# Side-chain recognition between a minibinder and a phage DNA ligase

The target was a DNA ligase, or possibly one domain of it, from the tailed phages (Caudoviricetes).

Target sequence: MGVITMKARKKASPVPTTHNSLPFTFVPNADTDARIVQGLETDVPRIKEYIHRKRRQMIIHSIIYYRMDDNVISDDTWQCWANELAAVQKLYPLHCNIGFHDELFKGWDGSTGMHLDLQEYYGVALEVIRIANSYQK

Starting minibinder, 83 residues: MEKEIEEFKEKLKGLPAEDLKFLLIYLVDLINSNKDKIPPEEIKEAKEKLEEAIKAPSDEEKKKKYLDTFVKFMKILKEAAKQ

Backbone model:
Amino acid sequence: MGVITMKARKKASPVPTTHNSLPFTFVPNADTDARIVQGLETDVPRIKEYIHRKRRQMIIHSIIYYRMDDNVISDDTWQCWANELAAVQKLYPLHCNIGFHDELFKGWDGSTGMHLDLQEYYGVALEVIRIANSYQK
Amino acid sequence: MEKEIEEFKEKLKGLPAEDLKFLLIYLVDLINSNKDKIPPEEIKEAKEKLEEAIKAPSDEEKKKKYLDTFVKFMKILKEAAKQ
Repeated sequence: MGVITMKARKKASPVPTTHNSLPFTFVPNADTDARIVQGLETDVPRIKEYIHRKRRQMIIHSIIYYRMDDNVISDDTWQCWANELAAVQKLYPLHCNIGFHDELFKGWDGSTGMHLDLQEYYGVALEVIRIANSYQK
Repeated sequence: MEKEIEEFKEKLKGLPAEDLKFLLIYLVDLINSNKDKIPPEEIKEAKEKLEEAIKAPSDEEKKKKYLDTFVKFMKILKEAAKQ
């Protein structure tokens, strides 16, 4: 009998990575993103990249809105993006442990972003504002 | 103004590679939103340039390529905005 008990997994979490990155070597693809949102994608690296990228997006735009008091995107767009990320995380529960703010987004339903005020993203948040201002006029 | 874009590039040098990548993906989204004003060849070349940068072997090489790619993307968007 070679059955091994599951006791060793009680503290199993992904090997900690820095909260900044997983090494993705591909460019996001809009058709793949659409399949992910619909629950139709099976490419695990693409699903994890989507979640990583969208968590970063929600952090950055929450900082812009709540801390910097600026509107690069509308409230409706923010809520739409939040609902999409929350829905994707619910559709793919086995792929949400990606080593990038996993606890911050665990069970997150997209109803608020006030807690996403992470100082390490203030620099890139400022540059998103500058890009939006430069491009818009 | 090319000078303004180069000054922008200098401010970006302090960001981590993953944040620069985020900015470039954001710019790709803006380029796609303006595809009716941008030659398809430029959109294809822009995506290829980003893909090449993502595959660079070190953060130092990635950041250098991301900064060059940023300049290219901003020029494309500013030209599209003139229409």

The site on the target included a nonpolar helical face (Val124, Val128, Ile131, Tyr135) bordered by Glu127 and Arg130, another helix bearing Arg53 and Arg56, and a loop spanning Phe24 to Pro28.

Structures and effects on binding were all computed rather than measured. Each round modified the best design so far, called the reference, and was compared with it. Changes always refer to binder residues.

## Round 1: L15N/Y26L

Leu15, in a loop, rested against target Gly123 and Val124, while Tyr26 on helix 2 covered Val128 and Ile131. The pair of changes was predicted to diminish binding greatly.

Asn15 found no steady partner, and Leu26 met target Ile60 and Val128. The binder shifted, breaking the salt bridge from its Asp19 to Arg56. Both changes probably reduced coverage of the nonpolar face. The starting design remained the reference.

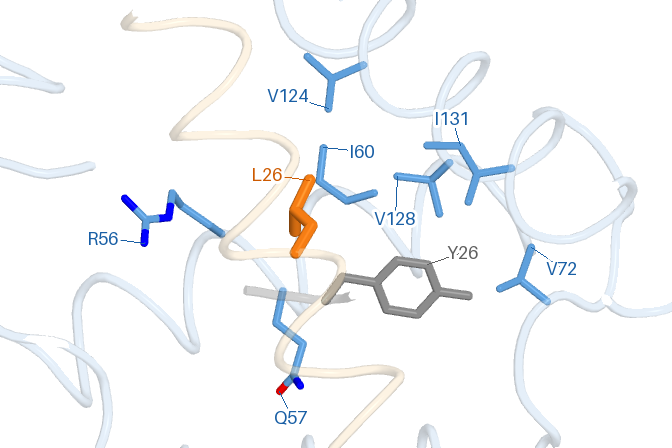
Y26L with target Ile60, Val128 and Ile131, showing the old side chain in gray, the new in orange and target residues in blue. Throughout, dashed lines are the polar contacts of just the one model drawn; only those that persist from model to model count as bonds in the text.

## Round 2: L12Y/D19M/K21Y

Leu12 on helix 1 touched target Glu127. On helix 2, Asp19 paired with target Arg56, and Lys21 hydrogen-bonded to the backbone of Phe24. The modelled interface deteriorated sharply.

In a shifted pose, Tyr12 gained a hydrogen bond to Glu127, but Met19 kept only a contact with Val124 and Tyr21 merely grazed the target loop. The lost polar anchors may have outweighed the gain.

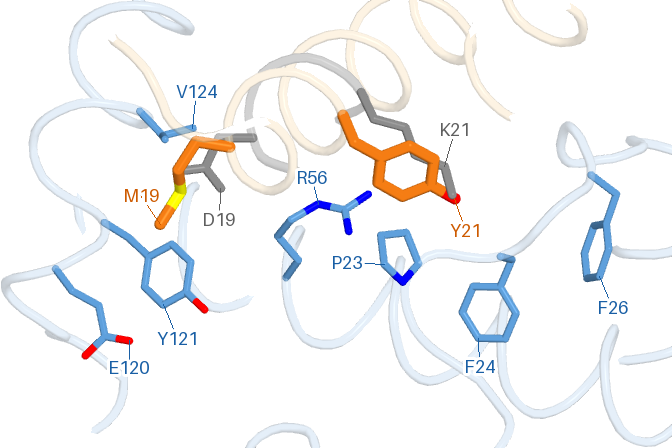
D19M/K21Y with target Phe24, Phe26, Arg56 and Val124.

## Round 3: E51S/L77A

Glu51 on helix 3 lay against target Val27, and Leu77 on helix 4 against Tyr135. Shortening both was predicted to destabilize the complex substantially.

Ala77 still reached Tyr135, but Ser51 hardly met Val27, and binder Ile54 lost contact with that valine. The smaller side chains presumably buried less surface.

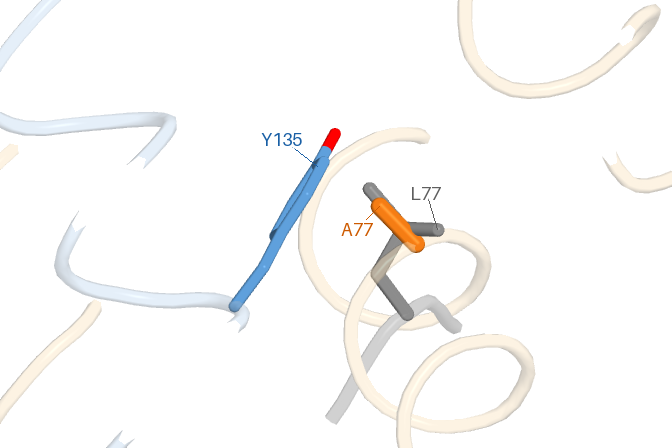
L77A with target Tyr135.

## Round 4: E18W/L77T

Glu18 on helix 2 skimmed target Ser21, His52 and Arg56, while Leu77 contacted Tyr135. Predicted binding diminished greatly.

Trp18 settled against target Asn20, Phe24, His52 and Arg56, and Thr77 hydrogen-bonded to Tyr135. However, binder Tyr26 lost Val128 and binder Leu27 lost Ile131. New peripheral contacts apparently could not replace central packing.

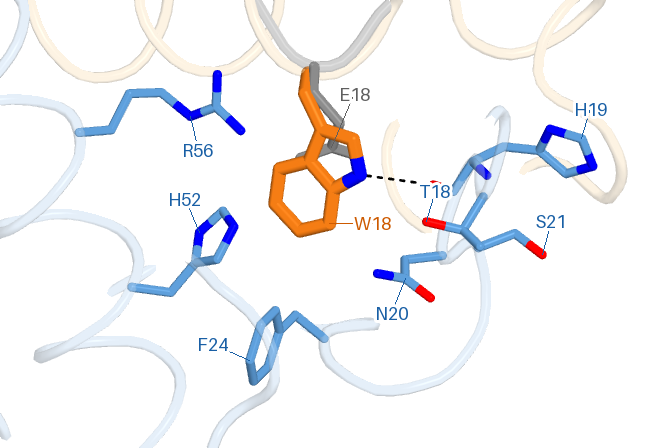
E18W with target Asn20, Phe24, His52 and Arg56.

## Round 5: L12T/E18Q/L50A

Leu12 contacted target Glu127, Glu18 lay at the rim near His52 and Arg56, and Leu50 on helix 3 met Val27. The modelled interface deteriorated severely.

Thr12 and Gln18 largely kept their predecessors' contacts, whereas Ala50 lost Val27 and the binder shifted. A looser hold on the target loop was a plausible cause, though it was not isolated.

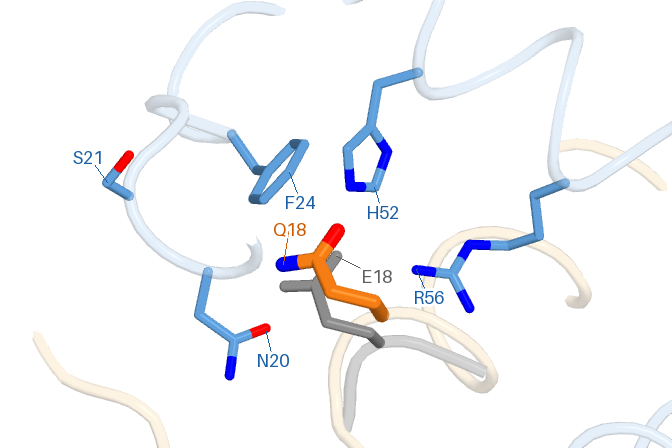
E18Q with target Ser21, His52 and Arg56.

## Round 6: Y26V/K78E

Tyr26 covered target Val128 and Ile131, and Lys78 on helix 4 hydrogen-bonded to Ser134. The changes were predicted to destabilize the complex greatly.

The binder could not be placed reliably, so its new contacts were unknown. Valine, short and less suited to helices, may have been a poor substitute for the aromatic ring.

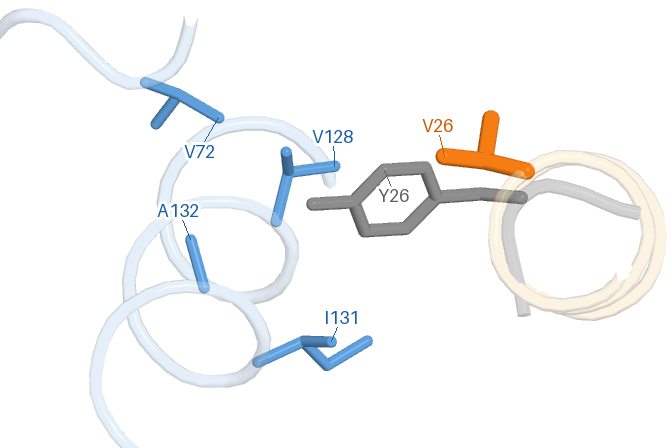
Y26V, laid onto the earlier design's pose, with target Val128 and Ile131.

## Round 7: L30Q/K55A

Leu30 on helix 2 brushed target Ile131 and Tyr135, and Lys55 on helix 3 just reached Thr25. This combination was predicted to diminish binding.

Gln30 hydrogen-bonded to Tyr135 as binder Asn34 ceased to, and Ala55 had no stable contact. Binder Tyr26 and Leu27 both lost Ile131, suggesting that packing had been given up for a mere exchange of hydrogen bonds.

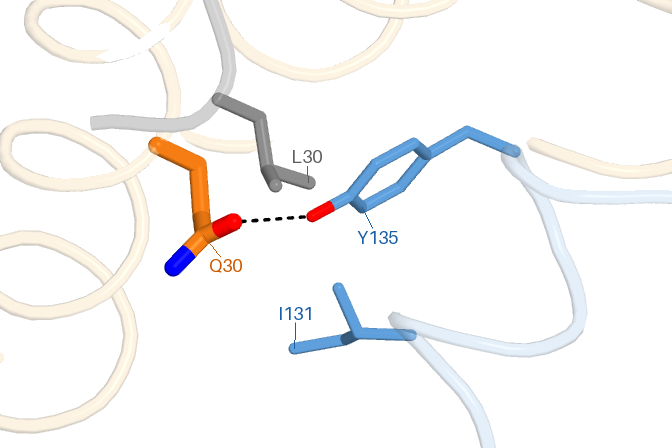
L30Q with target Ile131 and Tyr135.

## Round 8: K21Q/I25E/F70K

Lys21 bonded to the target backbone at Phe24, Ile25 on helix 2 lay against Pro28 and Arg53, and Phe70 on helix 4 met Ile131. Predicted binding diminished drastically.

No dependable arrangement emerged. Charges at formerly hydrophobic contact positions were probably costly to bury, even with target Arg53 available to pair with a glutamate.

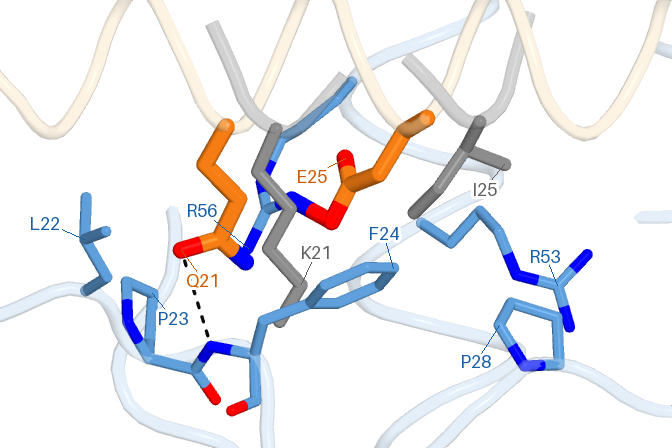
K21Q/I25E with target Phe24, Pro28 and Arg53.

## Round 9: L12F/N34L/F70Y

Leu12 touched target Glu127, Asn34 on helix 2 hydrogen-bonded to Tyr135, and Phe70 contacted Ile131. The replacements were predicted to destabilize the complex severely.

The binder's position was uncertain, leaving no contacts to explain the result. Leucine could not supply asparagine's side-chain hydrogen bond, and the larger residues at 12 and 70 may have caused crowding.

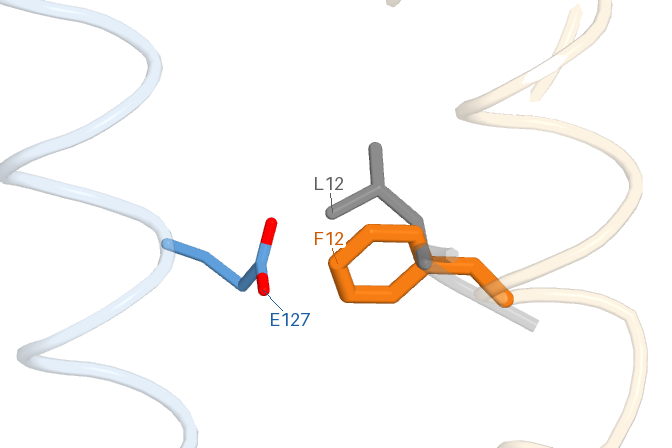
L12F with target Glu127.

## Round 10: A17V/I54V

Ala17 on helix 2 had no steady target contact, while Ile54 on helix 3 rested on target Thr25 and Val27. The modelled interface improved, and this design became the reference.

Val17 likewise lacked a target partner, but Val54 added Phe26 to the loop contacts. Elsewhere, binder Tyr26 and Leu30 engaged target Gln136 and binder Met74 met Tyr135, although Asn34 lost its hydrogen bond. Valine at 54 may have let the binder seat better, but an indirect contribution from Val17 could not be excluded.

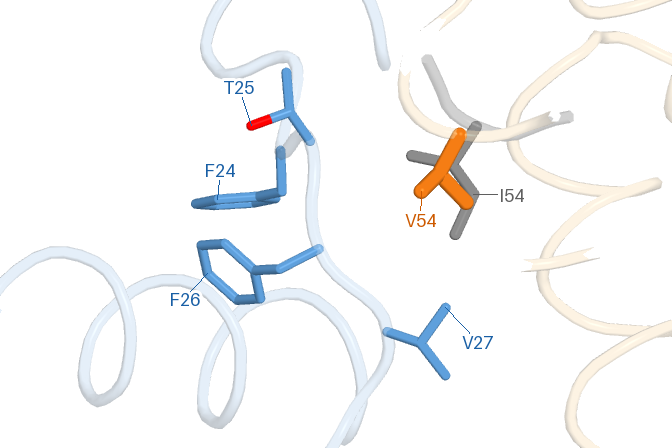
I54V with target Phe24, Thr25, Phe26 and Val27.

## Round 11: D19N/L77F

In the new reference, Asp19 paired with target Arg56 and touched Val124, and Leu77 lay against Tyr135. The changes were predicted to diminish binding greatly.

Asn19 kept Val124 but lost the salt bridge, while Phe77 retained Tyr135. The binder moved, drawing its Leu23 off Glu127 and Val128. As in round 2, the charge at 19 seemed to help set the pose, though the bulkier Phe77 could also have disturbed it.

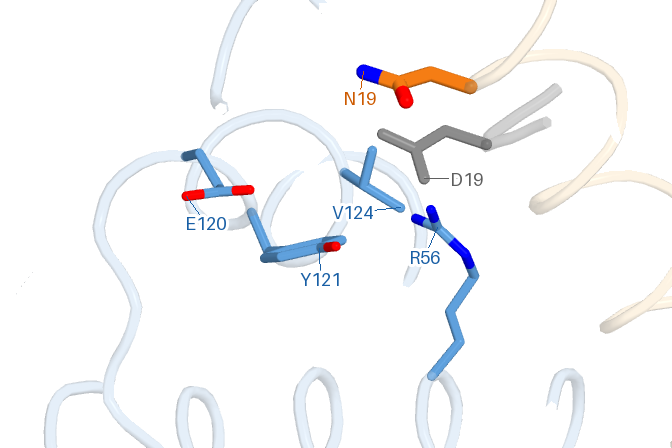
D19N with target Arg56 and Val124.

## Round 12: F8M/L15V/K78H

Phe8 on helix 1 lay against target Arg130 and Ile131, Leu15 covered Gly123 and Val124, and Lys78 now only grazed Tyr135. The modelled interface deteriorated.

Met8 and His78 kept the same partners, but Val15 made no lasting contact, and binder Leu23 lost Glu127 and Val128. Valine apparently lacked the reach needed at 15, despite being nonpolar.

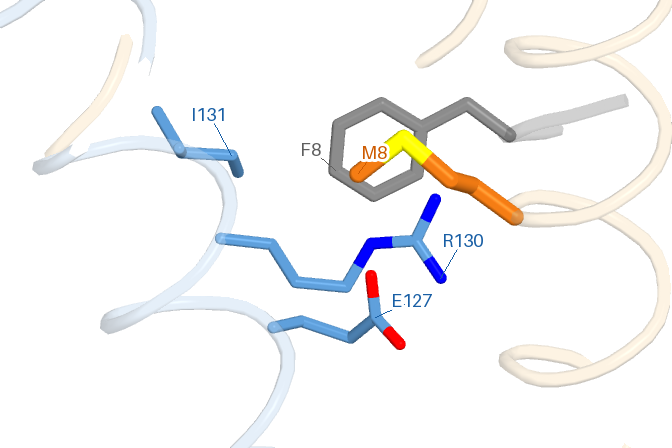
F8M with target Glu127, Arg130 and Ile131.

## Round 13: L15T/Y26E

Leu15 met target Gly123 and Val124, while Tyr26 covered Val128 and Ile131 and hydrogen-bonded to Gln136. The pair was predicted to destabilize the complex greatly.

No trustworthy pose was found. A short polar residue and a carboxylate probably suited this nonpolar face poorly, consistent with earlier replacements at both positions.

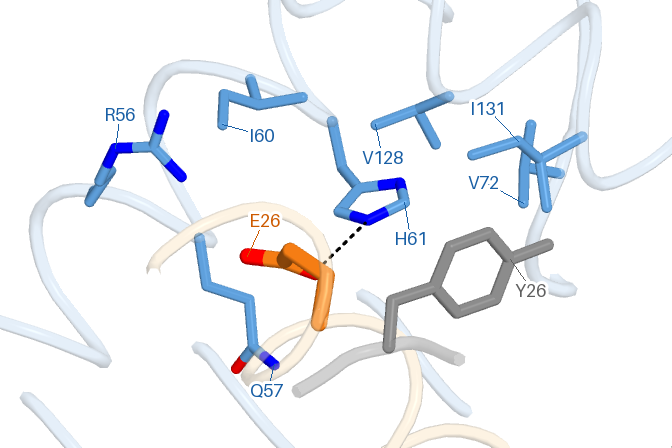
Y26E with target Ile60, Val128 and Ile131.

## Round 14: K11L/L77A

Lys11 on helix 1 lay against target Arg130 despite their like charges, and Leu77 contacted Tyr135. Predicted binding diminished sharply.

The binding geometry was too uncertain to interpret. Any relief of repulsion may have been outweighed by trimming Leu77, a change shared with round 3, or leucine may itself have been unsuitable at 11.

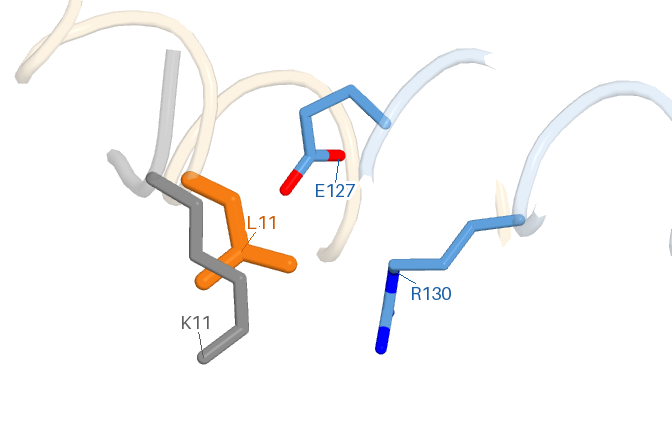
K11L with target Glu127 and Arg130.

## Round 15: F8N/P16L/V54S

Phe8 contacted target Arg130 and Ile131, Pro16 in a binder loop had no steady partner, and Val54 sat against target Thr25, Phe26 and Val27. The modelled interface deteriorated greatly.

Asn8 lost Ile131, Leu16 gained no contact, and Ser54 only skimmed the target loop. The small polar replacements probably weakened hydrophobic packing in both regions.

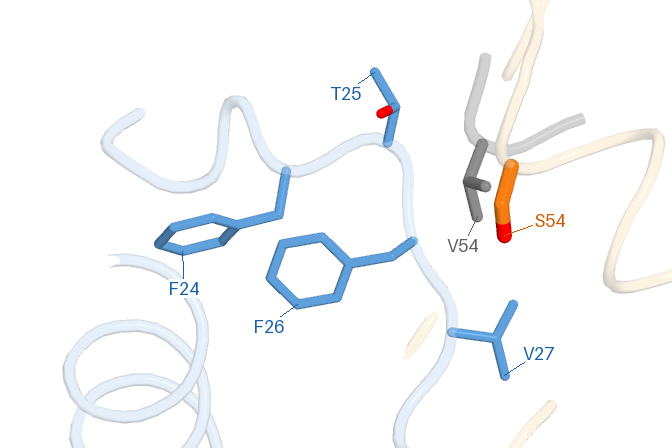
V54S with target Thr25, Phe26 and Val27.

## Round 16: K21R/M74L/A81K

In the reference, Lys21 only brushed target Phe24 and Phe26. On helix 4, Met74 touched target Tyr135 and Ala81 had no stable contact. The changes were predicted to boost binding and were retained.

Arg21 lay against Phe24, hydrogen-bonded to the Phe26 backbone and formed a salt bridge with target Glu49, despite the nearby positive charge of Arg53. Leu74 and Lys81 both contacted Tyr135. Arginine's ability to engage several acceptors and the fuller enclosure of Tyr135 may both have helped.

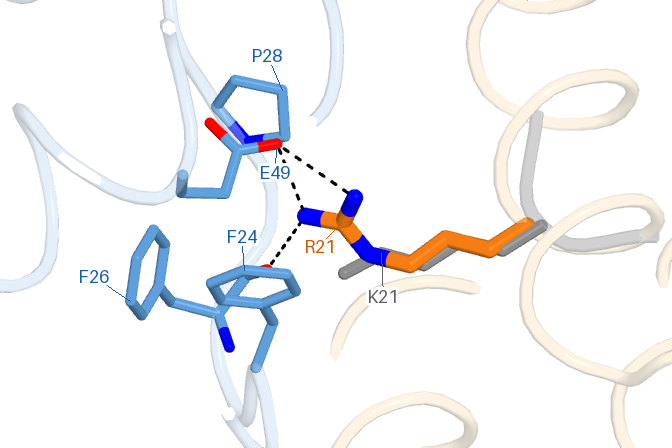
K21R with target Phe24, Phe26 and Glu49.

## The resulting design

The best design carried A17V/I54V together with K21R/M74L/A81K. Its interface was modelled with confidence, and the combined changes were predicted to boost binding greatly over the start.

Final sequence: MEKEIEEFKEKLKGLPVEDLRFLLIYLVDLINSNKDKIPPEEIKEAKEKLEEAVKAPSDEEKKKKYLDTFVKFLKILKEAKKQ

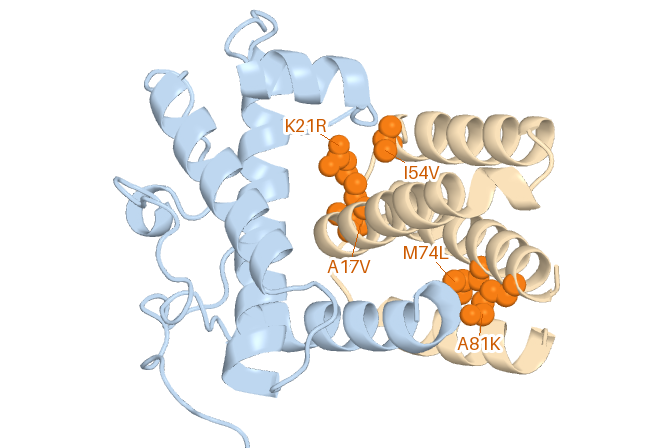
The final complex, with the target pale blue, the binder pale orange and side chains differing from the start as orange spheres.

## What the predictions favored

Because changes always came in groups, preferences at single positions remained inferences. Along the target's nonpolar helix, the predictions favored sizeable hydrophobic binder residues: Phe8, Leu12, Leu15, Leu23 and Leu27, plus Tyr26, which also hydrogen-bonded to target Gln136. Binder Leu74, Leu77 and Lys81 gathered around target Tyr135, while binder Phe22 and Ile25 covered the arginine-bearing helix. Against the target loop, the preferred binder offered Leu50, the long side chain of Glu51 and a compact nonpolar valine at 54.

Charge was favored where it had a partner, with binder Asp19 facing target Arg56 and binder Arg21 linking target Glu49 to the loop backbone. The predictions argued against neutralizing Asp19, shortening Leu15, Tyr26, Leu50 or Leu77, placing polar groups at hydrophobic contacts, and gaining peripheral contacts at the expense of packing against target Val128 and Ile131.